The target is a bacterial DUF6876 domain-containing protein.

Target sequence: MSDLLPIASRNQYTDGVQYLAEHGEAYWLIDAIASWQTDPRVSQDAMLQQFQFWTLTVNDDHSARLVCERDEGNVALTQDIPFTDFPLKRVKLYFQNGVVLLPSEY

Starting nanobody: QWQLVESGGGLVQAGGSLRLSCTASGFTFDGLMMGWYRQTAGNEREWVALIFRNGNTAYADSVKGRFTISRDNAKNTVYLQMNSLKPEDTAVYYCAAKDLRLFDRRHWGQGTPVTVSS

Predicted structure:
């Protein structure tokens, strides 16, 4: 549990994302997505201001990569994560209008 | 079976206007993210404009201020109004649709050619 992240920059999230965060101990993933929202690569991008595709991929060595796309195949940024014990090999999340949500919740 | 049918392409003089239409069938249209892409010979398709189910839009820098995307959910149709056309807008224009709720791949229309002559 990390209380080191600023609470004032938190975004909202759906019930499904909450379940994911609680059961995967993955509030850090929601916080990572939220922290990118003020970065100029995101805040000044016309497509990303309307919708963001986020994918976390966890490698066999427990490293991971978080990728934000403007649209399928159009990568805007990546974040390398040296280690995670996140329980899924891959998860997709959306971000729109200040809310992190699962694709099934869109 | 779903289908996307573009229309409205053609030959137009530089500075002119053209309106493309794309009619969708076999989808729950008001839930779709719709978009227009274009492709010139020897290049990858590039996005031009997107419109989301909530009505929000996004445009490529090269067309901002000249092109307008809109949707009419009652007609299952998305439009691209292209004004102040330039020769570099010459391309095959493709309608695209994606149902974001289904993890679905982007679906493409057949394309409609647009030629802008100087």
């Amino acid at each position: 549990m990390s209380d080191l992240l600023p609470i004032a920059s938190r975004n909202q999230y759906t019930d499904g994302v909450q379940y994911l965060a609680e059961h995967g101990e993955a509030y850090w993933l929601i916080d990572a997505i939220a922290s990118w929202q003020t970065d100029p690569r995101v805040s000044q991008d016309a497509m990303l201001q309307q919708f963001q595709f986020w994918t976390l991929t966890v490698n066999d060595d427990h490293s991971a990569r978080l990728v934000c796309e403007r649209d399928e195949g159009n990568v805007a940024l990546t974040q390398d994560i040296p280690f995670t014990d996140f329980p899924l090999k891959r998860v997709k999340l959306y971000f729109q209008n200040g809310v992190v949500l699962l694709p099934s919740e869109y | 079976q779903w289908q996307l049918v573009e229309s409205g392409g053609g030959l137009v003089q530089a500075g002119g206007s053209l309106r493309l239409s794309c009619t969708a069938s076999g989808f729950t249209f008001d839930g779709l993210m719709m978009g227009w892409y274009r492709q010139t010979a020897g290049n990858e398709r590039e996005w031009v404009a997107l419109i989301f189910r909530n009505g929000n839009t996004a445009y490529a820098d090269s067309v901002k201020g000249r092109f307008t995307i809109s949707r009419d959910n009652a007609k299952n149709t998305v439009y691209l109004q292209m004004n102040s056309l330039k020769p570099e807008d010459t391309a095959v224009y493709y309608c695209a649709a994606k149902d974001l709720r289904l993890f679905d791949r982007r679906h493409w229309g057949q394309g409609t050619p647009v030629t802008v002559s100087s």

The structures and outcomes described here come from prediction, not measurement.

## Variant 1: L100Y

The binder's L100, in CDR3, rests against target F51, F53, Y94 and Y106, and its backbone hydrogen-bonds to Y94. The L100Y change is predicted to compromise affinity, so the starting design remains the current lead. The variant has no reliable bound pose. Perhaps this aromatic patch accommodates leucine but not a longer, rigid ring with a polar tip.

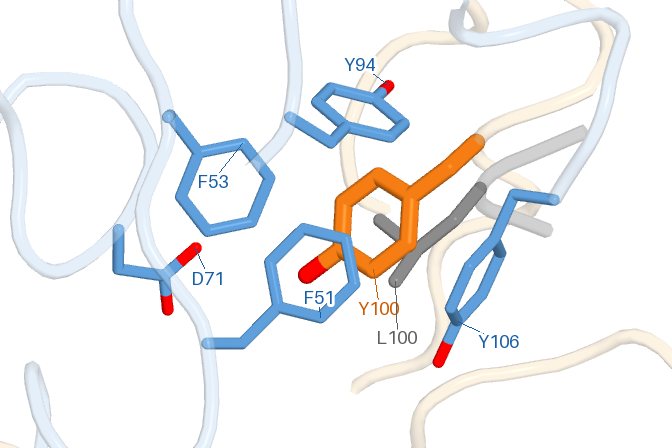
L100Y, with the old side chain gray, the new one orange, and target F51, F53, D71, Y94 and Y106 blue. Throughout, dashed lines are the polar contacts of just the one model drawn; the description keeps to bonds found in a majority of the models.

## Variant 2: L100H/R101E

Here L100 changes along with its CDR3 neighbour R101, which leans on target Y106. Carrying L100H/R101E, the binder is impaired in predicted binding relative to the current lead, and cannot be placed with confidence. Histidine makes a hydrophobic contact more polar and glutamate reverses a charge, so either could be responsible.

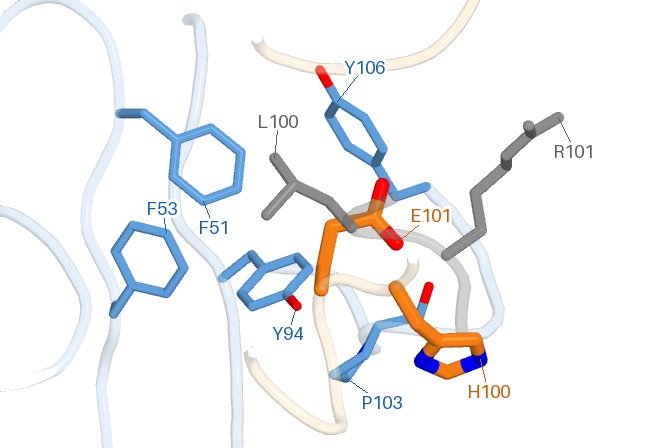
L100H/R101E laid onto the earlier design's pose, with target F51, F53, Y94, P103 and Y106.

## Variant 3: R53M/L100R

R53, in CDR2, lies against target Y106 and hydrogen-bonds to its backbone, while the binder's L100 touches the same tyrosine. What R53M/L100R does to modelled binding is reduce it, and no convincing complex emerges. Methionine cannot make arginine's hydrogen bond, and a charge among the target's aromatics may be costly, but the effects cannot be separated.

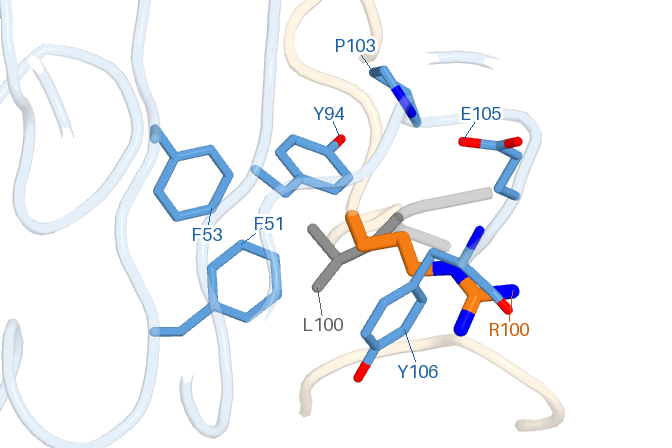
L100R superimposed on the earlier pose, among target F51, F53, Y94, P103, E105 and Y106.

## Variant 4: A58L/R101V

A58, in CDR2, touches target M47, and the binder's R101 touches target Y106. The A58L/R101V pair lowers predicted affinity, leaving the starting design in front. The pose is uncertain. Leucine may be too bulky for alanine's place, or valine too short to stand in for arginine.

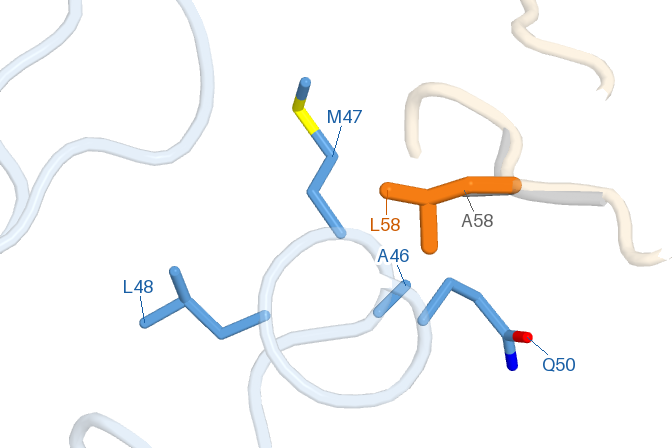
A58L overlaid on the earlier pose, beside target A46, M47, L48 and Q50.

## Variant 5: F103D

The CDR3 residue F103 sits against target K92 and P103. With F103D, the binder is greatly improved in computed binding, and this becomes the current lead.

Aspartate keeps both contacts while adding a salt bridge to target K92 and a hydrogen bond to target Y94. Nearby, binder R101 trades its packing against target Y106 for a hydrogen bond to that residue's backbone, and binder R106 settles against target D71. The likely lesson is that the phenyl ring was covering polar groups that a carboxylate can actually pair with.

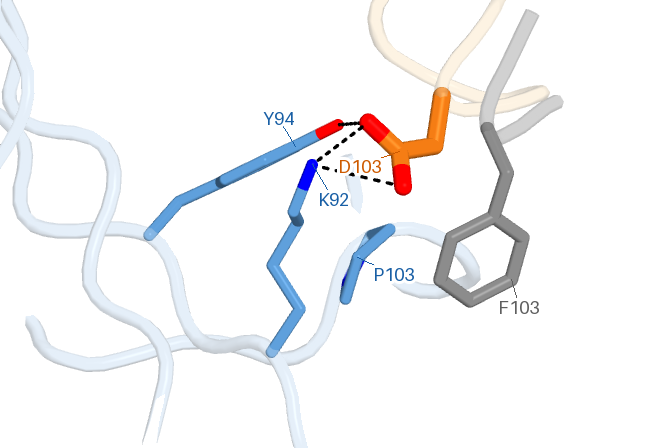
F103D with target K92, Y94 and P103.

## Variant 6: F52V

F52, in CDR2, lies against target Q50 and F51. The predicted effect of F52V is to reduce binding, so phenylalanine stays. Valine only grazes target Q96 and Y106, and binder N56 loses a hydrogen bond to target N97. The binder's L50, A58 and R101 pick up some packing, but apparently too little to replace the broad face of the ring.

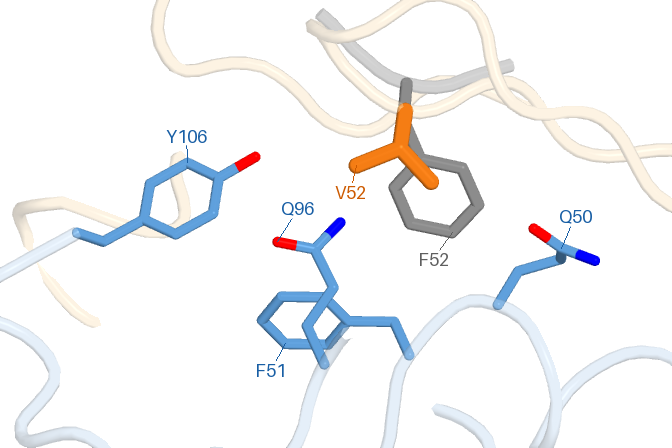
F52V with target Q50, F51, Q96 and Y106.

## Variant 7: R106N

The binder's R106, in CDR3, rests on target D71, forms a salt bridge with it, and hydrogen-bonds through its backbone to target E72. R106N severely compromises predicted affinity and is dropped. No dependable pose remains, plausibly because a short, neutral amide cannot replace a positive charge at this acidic patch.

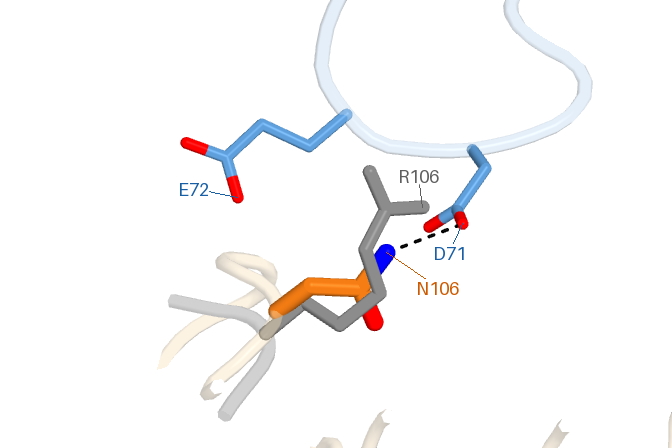
R106N beside target D71 and E72.

## Variant 8: G31F/M33T

In CDR1, G31 just brushes target Y106 and M33 contacts target F53. Carrying G31F/M33T, the binder is expected to bind less well than the current lead. F31 finds no stable partner, and T33 leaves F53 for a marginal contact with Y106. Binder K98 also loses its packing against F53, and binder R101 its hydrogen bond to Y106. Uncovering F53 is a reasonable explanation, though neither change is tested alone.

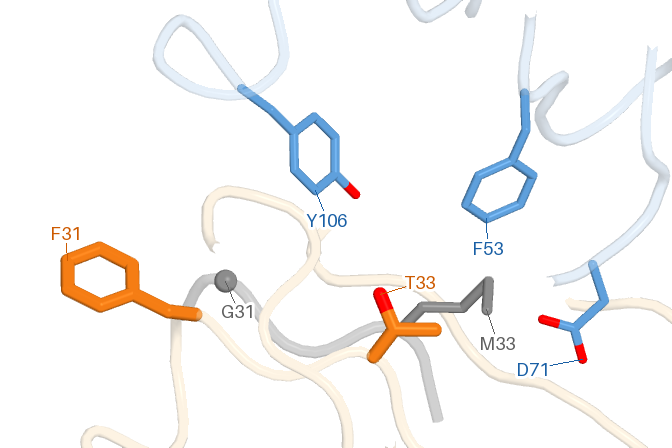
G31F/M33T with target F53, D71 and Y106.

## Variant 9: F52A/L100V

Both of these binder residues touch target F51, with F52 also reaching Q50 and L100 the rest of the aromatic patch. What F52A/L100V does to modelled binding is reduce it sharply, and the lead stands. The binder has no trustworthy placement. Shortening both side chains probably strips too much hydrophobic surface from the interface.

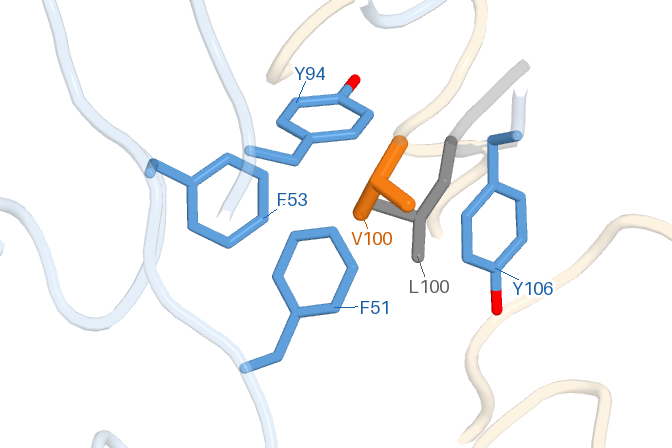
L100V laid onto the earlier pose, with target F51, F53, Y94 and Y106.

## Variant 10: T57Y

T57, in CDR2, makes only glancing contact with target Q50. The T57Y change boosts predicted affinity and joins F103D in the current lead. Tyrosine engages Q50 no more than threonine does, so the contacts do not explain the gain.

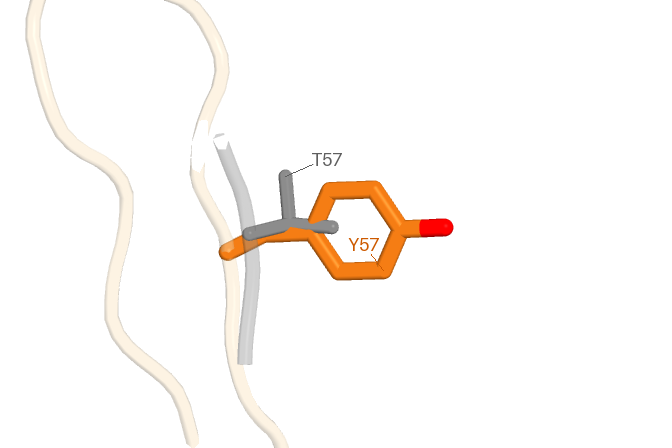
T57Y, with no target residue near enough to be drawn.

## Variant 11: K98F/L100D

K98, in CDR3, lies against target F53 and forms a salt bridge with target E72, while binder L100 occupies the aromatic patch. With K98F/L100D, the binder is heavily impaired in computed binding, and the lead is kept. There is no reliable pose to inspect, but both changes look costly: one removes a charge pair, and the other would put a carboxylate among aromatic rings.

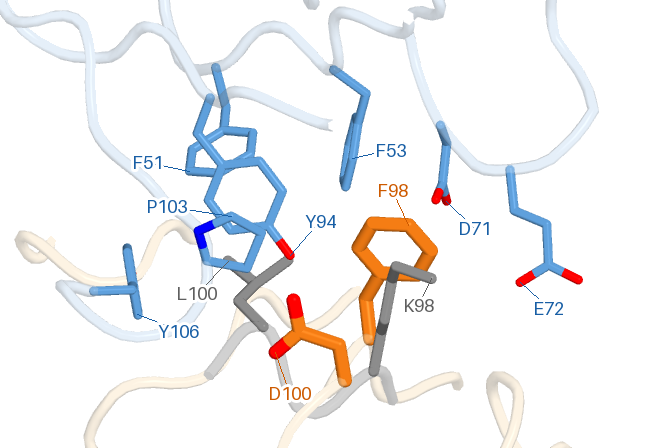
K98F/L100D superimposed on the earlier pose, with target F51, F53, D71, E72, Y94, P103 and Y106.

## Variant 12: M33R/Y57L

The binder's M33 contacts target F53, and its Y57 skims target Q50. The predicted effect of M33R/Y57L is a large loss of binding, so neither is retained. R33 forms a salt bridge with target D71 but gives up F53, and binder D103 no longer packs against target K92. L57 still skims Q50. The new charge pair seems not to repay the lost packing, although removing the ring at 57 may also matter.

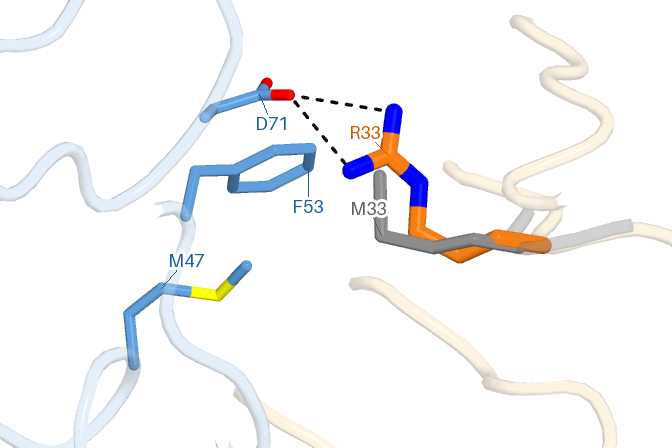
M33R with target M47, F53 and D71.

## Variant 13: G31L/Y57F

Binder G31 and Y57 are at the margin of the interface, scarcely reaching target Y106 and Q50 respectively. G31L/Y57F raises predicted affinity and becomes the current lead, with D103 retained. L31 now rests against Y106, binder R101 gains contact with target S104, and F57 remains peripheral. The added hydrophobic contact at 31 is a plausible cause, but it cannot be separated from removal of the hydroxyl at 57.

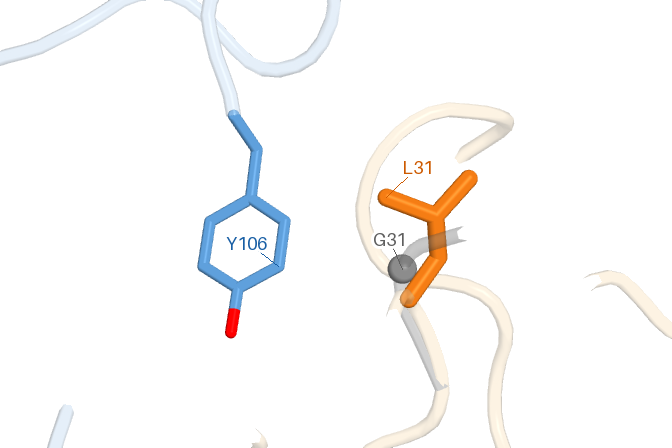
G31L beside target Y106.

## Variant 14: R101I

In the current lead, R101 lies against target S104 and hydrogen-bonds to the backbone of target Y106. Carrying R101I, the binder is far weaker in modelled binding, so arginine stays. The pose is no longer well defined. Y106 ends the target chain, and a long, positive hydrogen-bond donor probably suits that spot better than a branched hydrocarbon. The earlier variants containing E101 and V101 fit this reading.

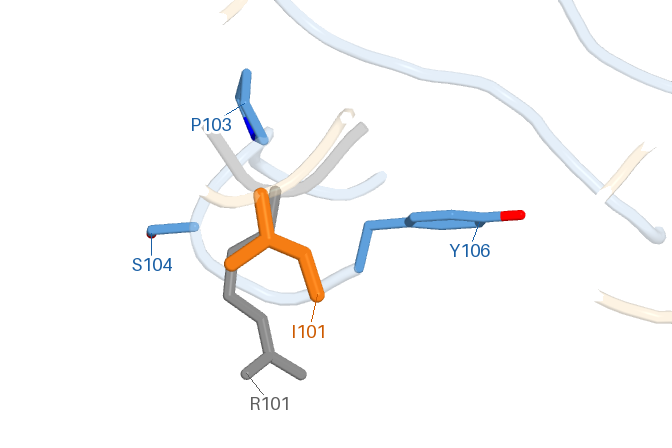
R101I with target P103, S104 and Y106.

## Variant 15: L31F/K98R

Binder L31 contacts target Y106, while binder K98 touches target F53 and pairs with E72. What L31F/K98R does to predicted binding is improve it, and both changes pass into the current lead.

R98 keeps the F53 contact and moves its salt bridge to target D71, despite coming near the like charge of target K92. Binder R106 stops packing against D71 but stays paired with it, and F31 only brushes Y106. Arginine's broader charged group may suit the acidic patch, though neither change is isolated. F31 also appears in the lower-ranked variant 8, so its own value is unclear.

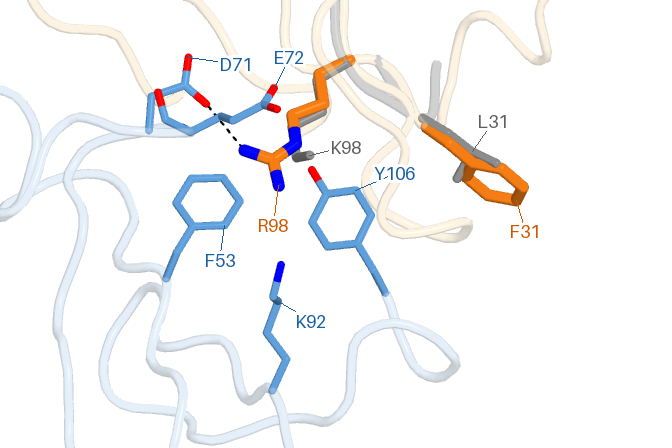
L31F/K98R with target F53, D71, E72, K92 and Y106.

## Variant 16: A58H

The binder's A58 now sits against target A46. A58H strongly compromises predicted affinity and is not kept. Histidine touches more of the target, reaching A46, M47 and Q50, but that may reflect crowding or a poorly accommodated polar ring. The variant containing A58L is also consistent with limited room here.

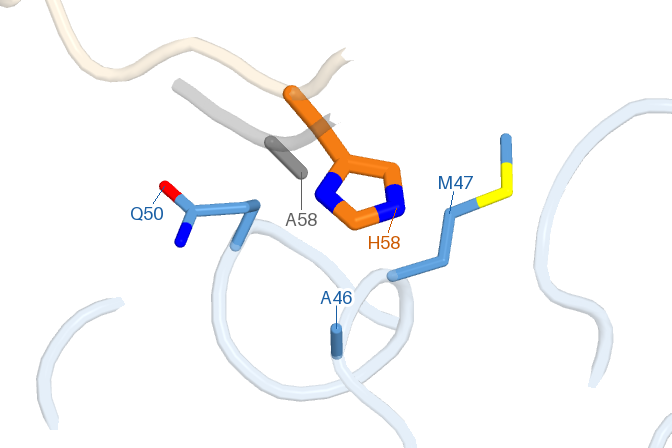
A58H with target A46, M47 and Q50.

## The resulting design

The best design overall is variant 15, which differs from the start by G31F/T57F/K98R/F103D. It is predicted to bind far better than the starting nanobody, with a confidently modelled interface.

Final sequence: QWQLVESGGGLVQAGGSLRLSCTASGFTFDFLMMGWYRQTAGNEREWVALIFRNGNFAYADSVKGRFTISRDNAKNTVYLQMNSLKPEDTAVYYCAARDLRLDDRRHWGQGTPVTVSS

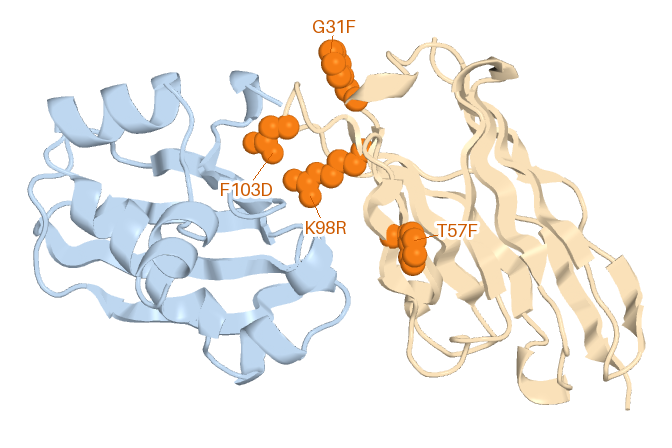
The final complex, with the target pale blue, the binder pale orange, and side chains that differ from the start as orange spheres.

## What this target wants

The predictions favor a hydrophobic centre flanked by matched charges. At the centre, binder L100 meets target F51, F53, Y94 and Y106, supported by an aromatic ring at binder position 52 and methionine at 33. Around it, they favor aspartate at 103 for target K92 and Y94, positive side chains at 98 and 106 for target D71 and E72, and arginine at 101 for the end of the target chain. An aromatic at 57 appears helpful for reasons the contacts leave open, while the evidence for a large hydrophobe at 31 comes only from paired changes. The binder's Y37, W47, L50, R53 and N56 also contact the target, but none is varied alone.

The predictions disfavor shrinking binder F52, neutralizing R101 or R106, and enlarging A58. Every variant replacing L100 or M33 also ranks lower, though usually with a second change present. Extra contacts are not enough by themselves: the largest predicted gain comes from a side chain that keeps the existing packing and complements the polar groups beside it.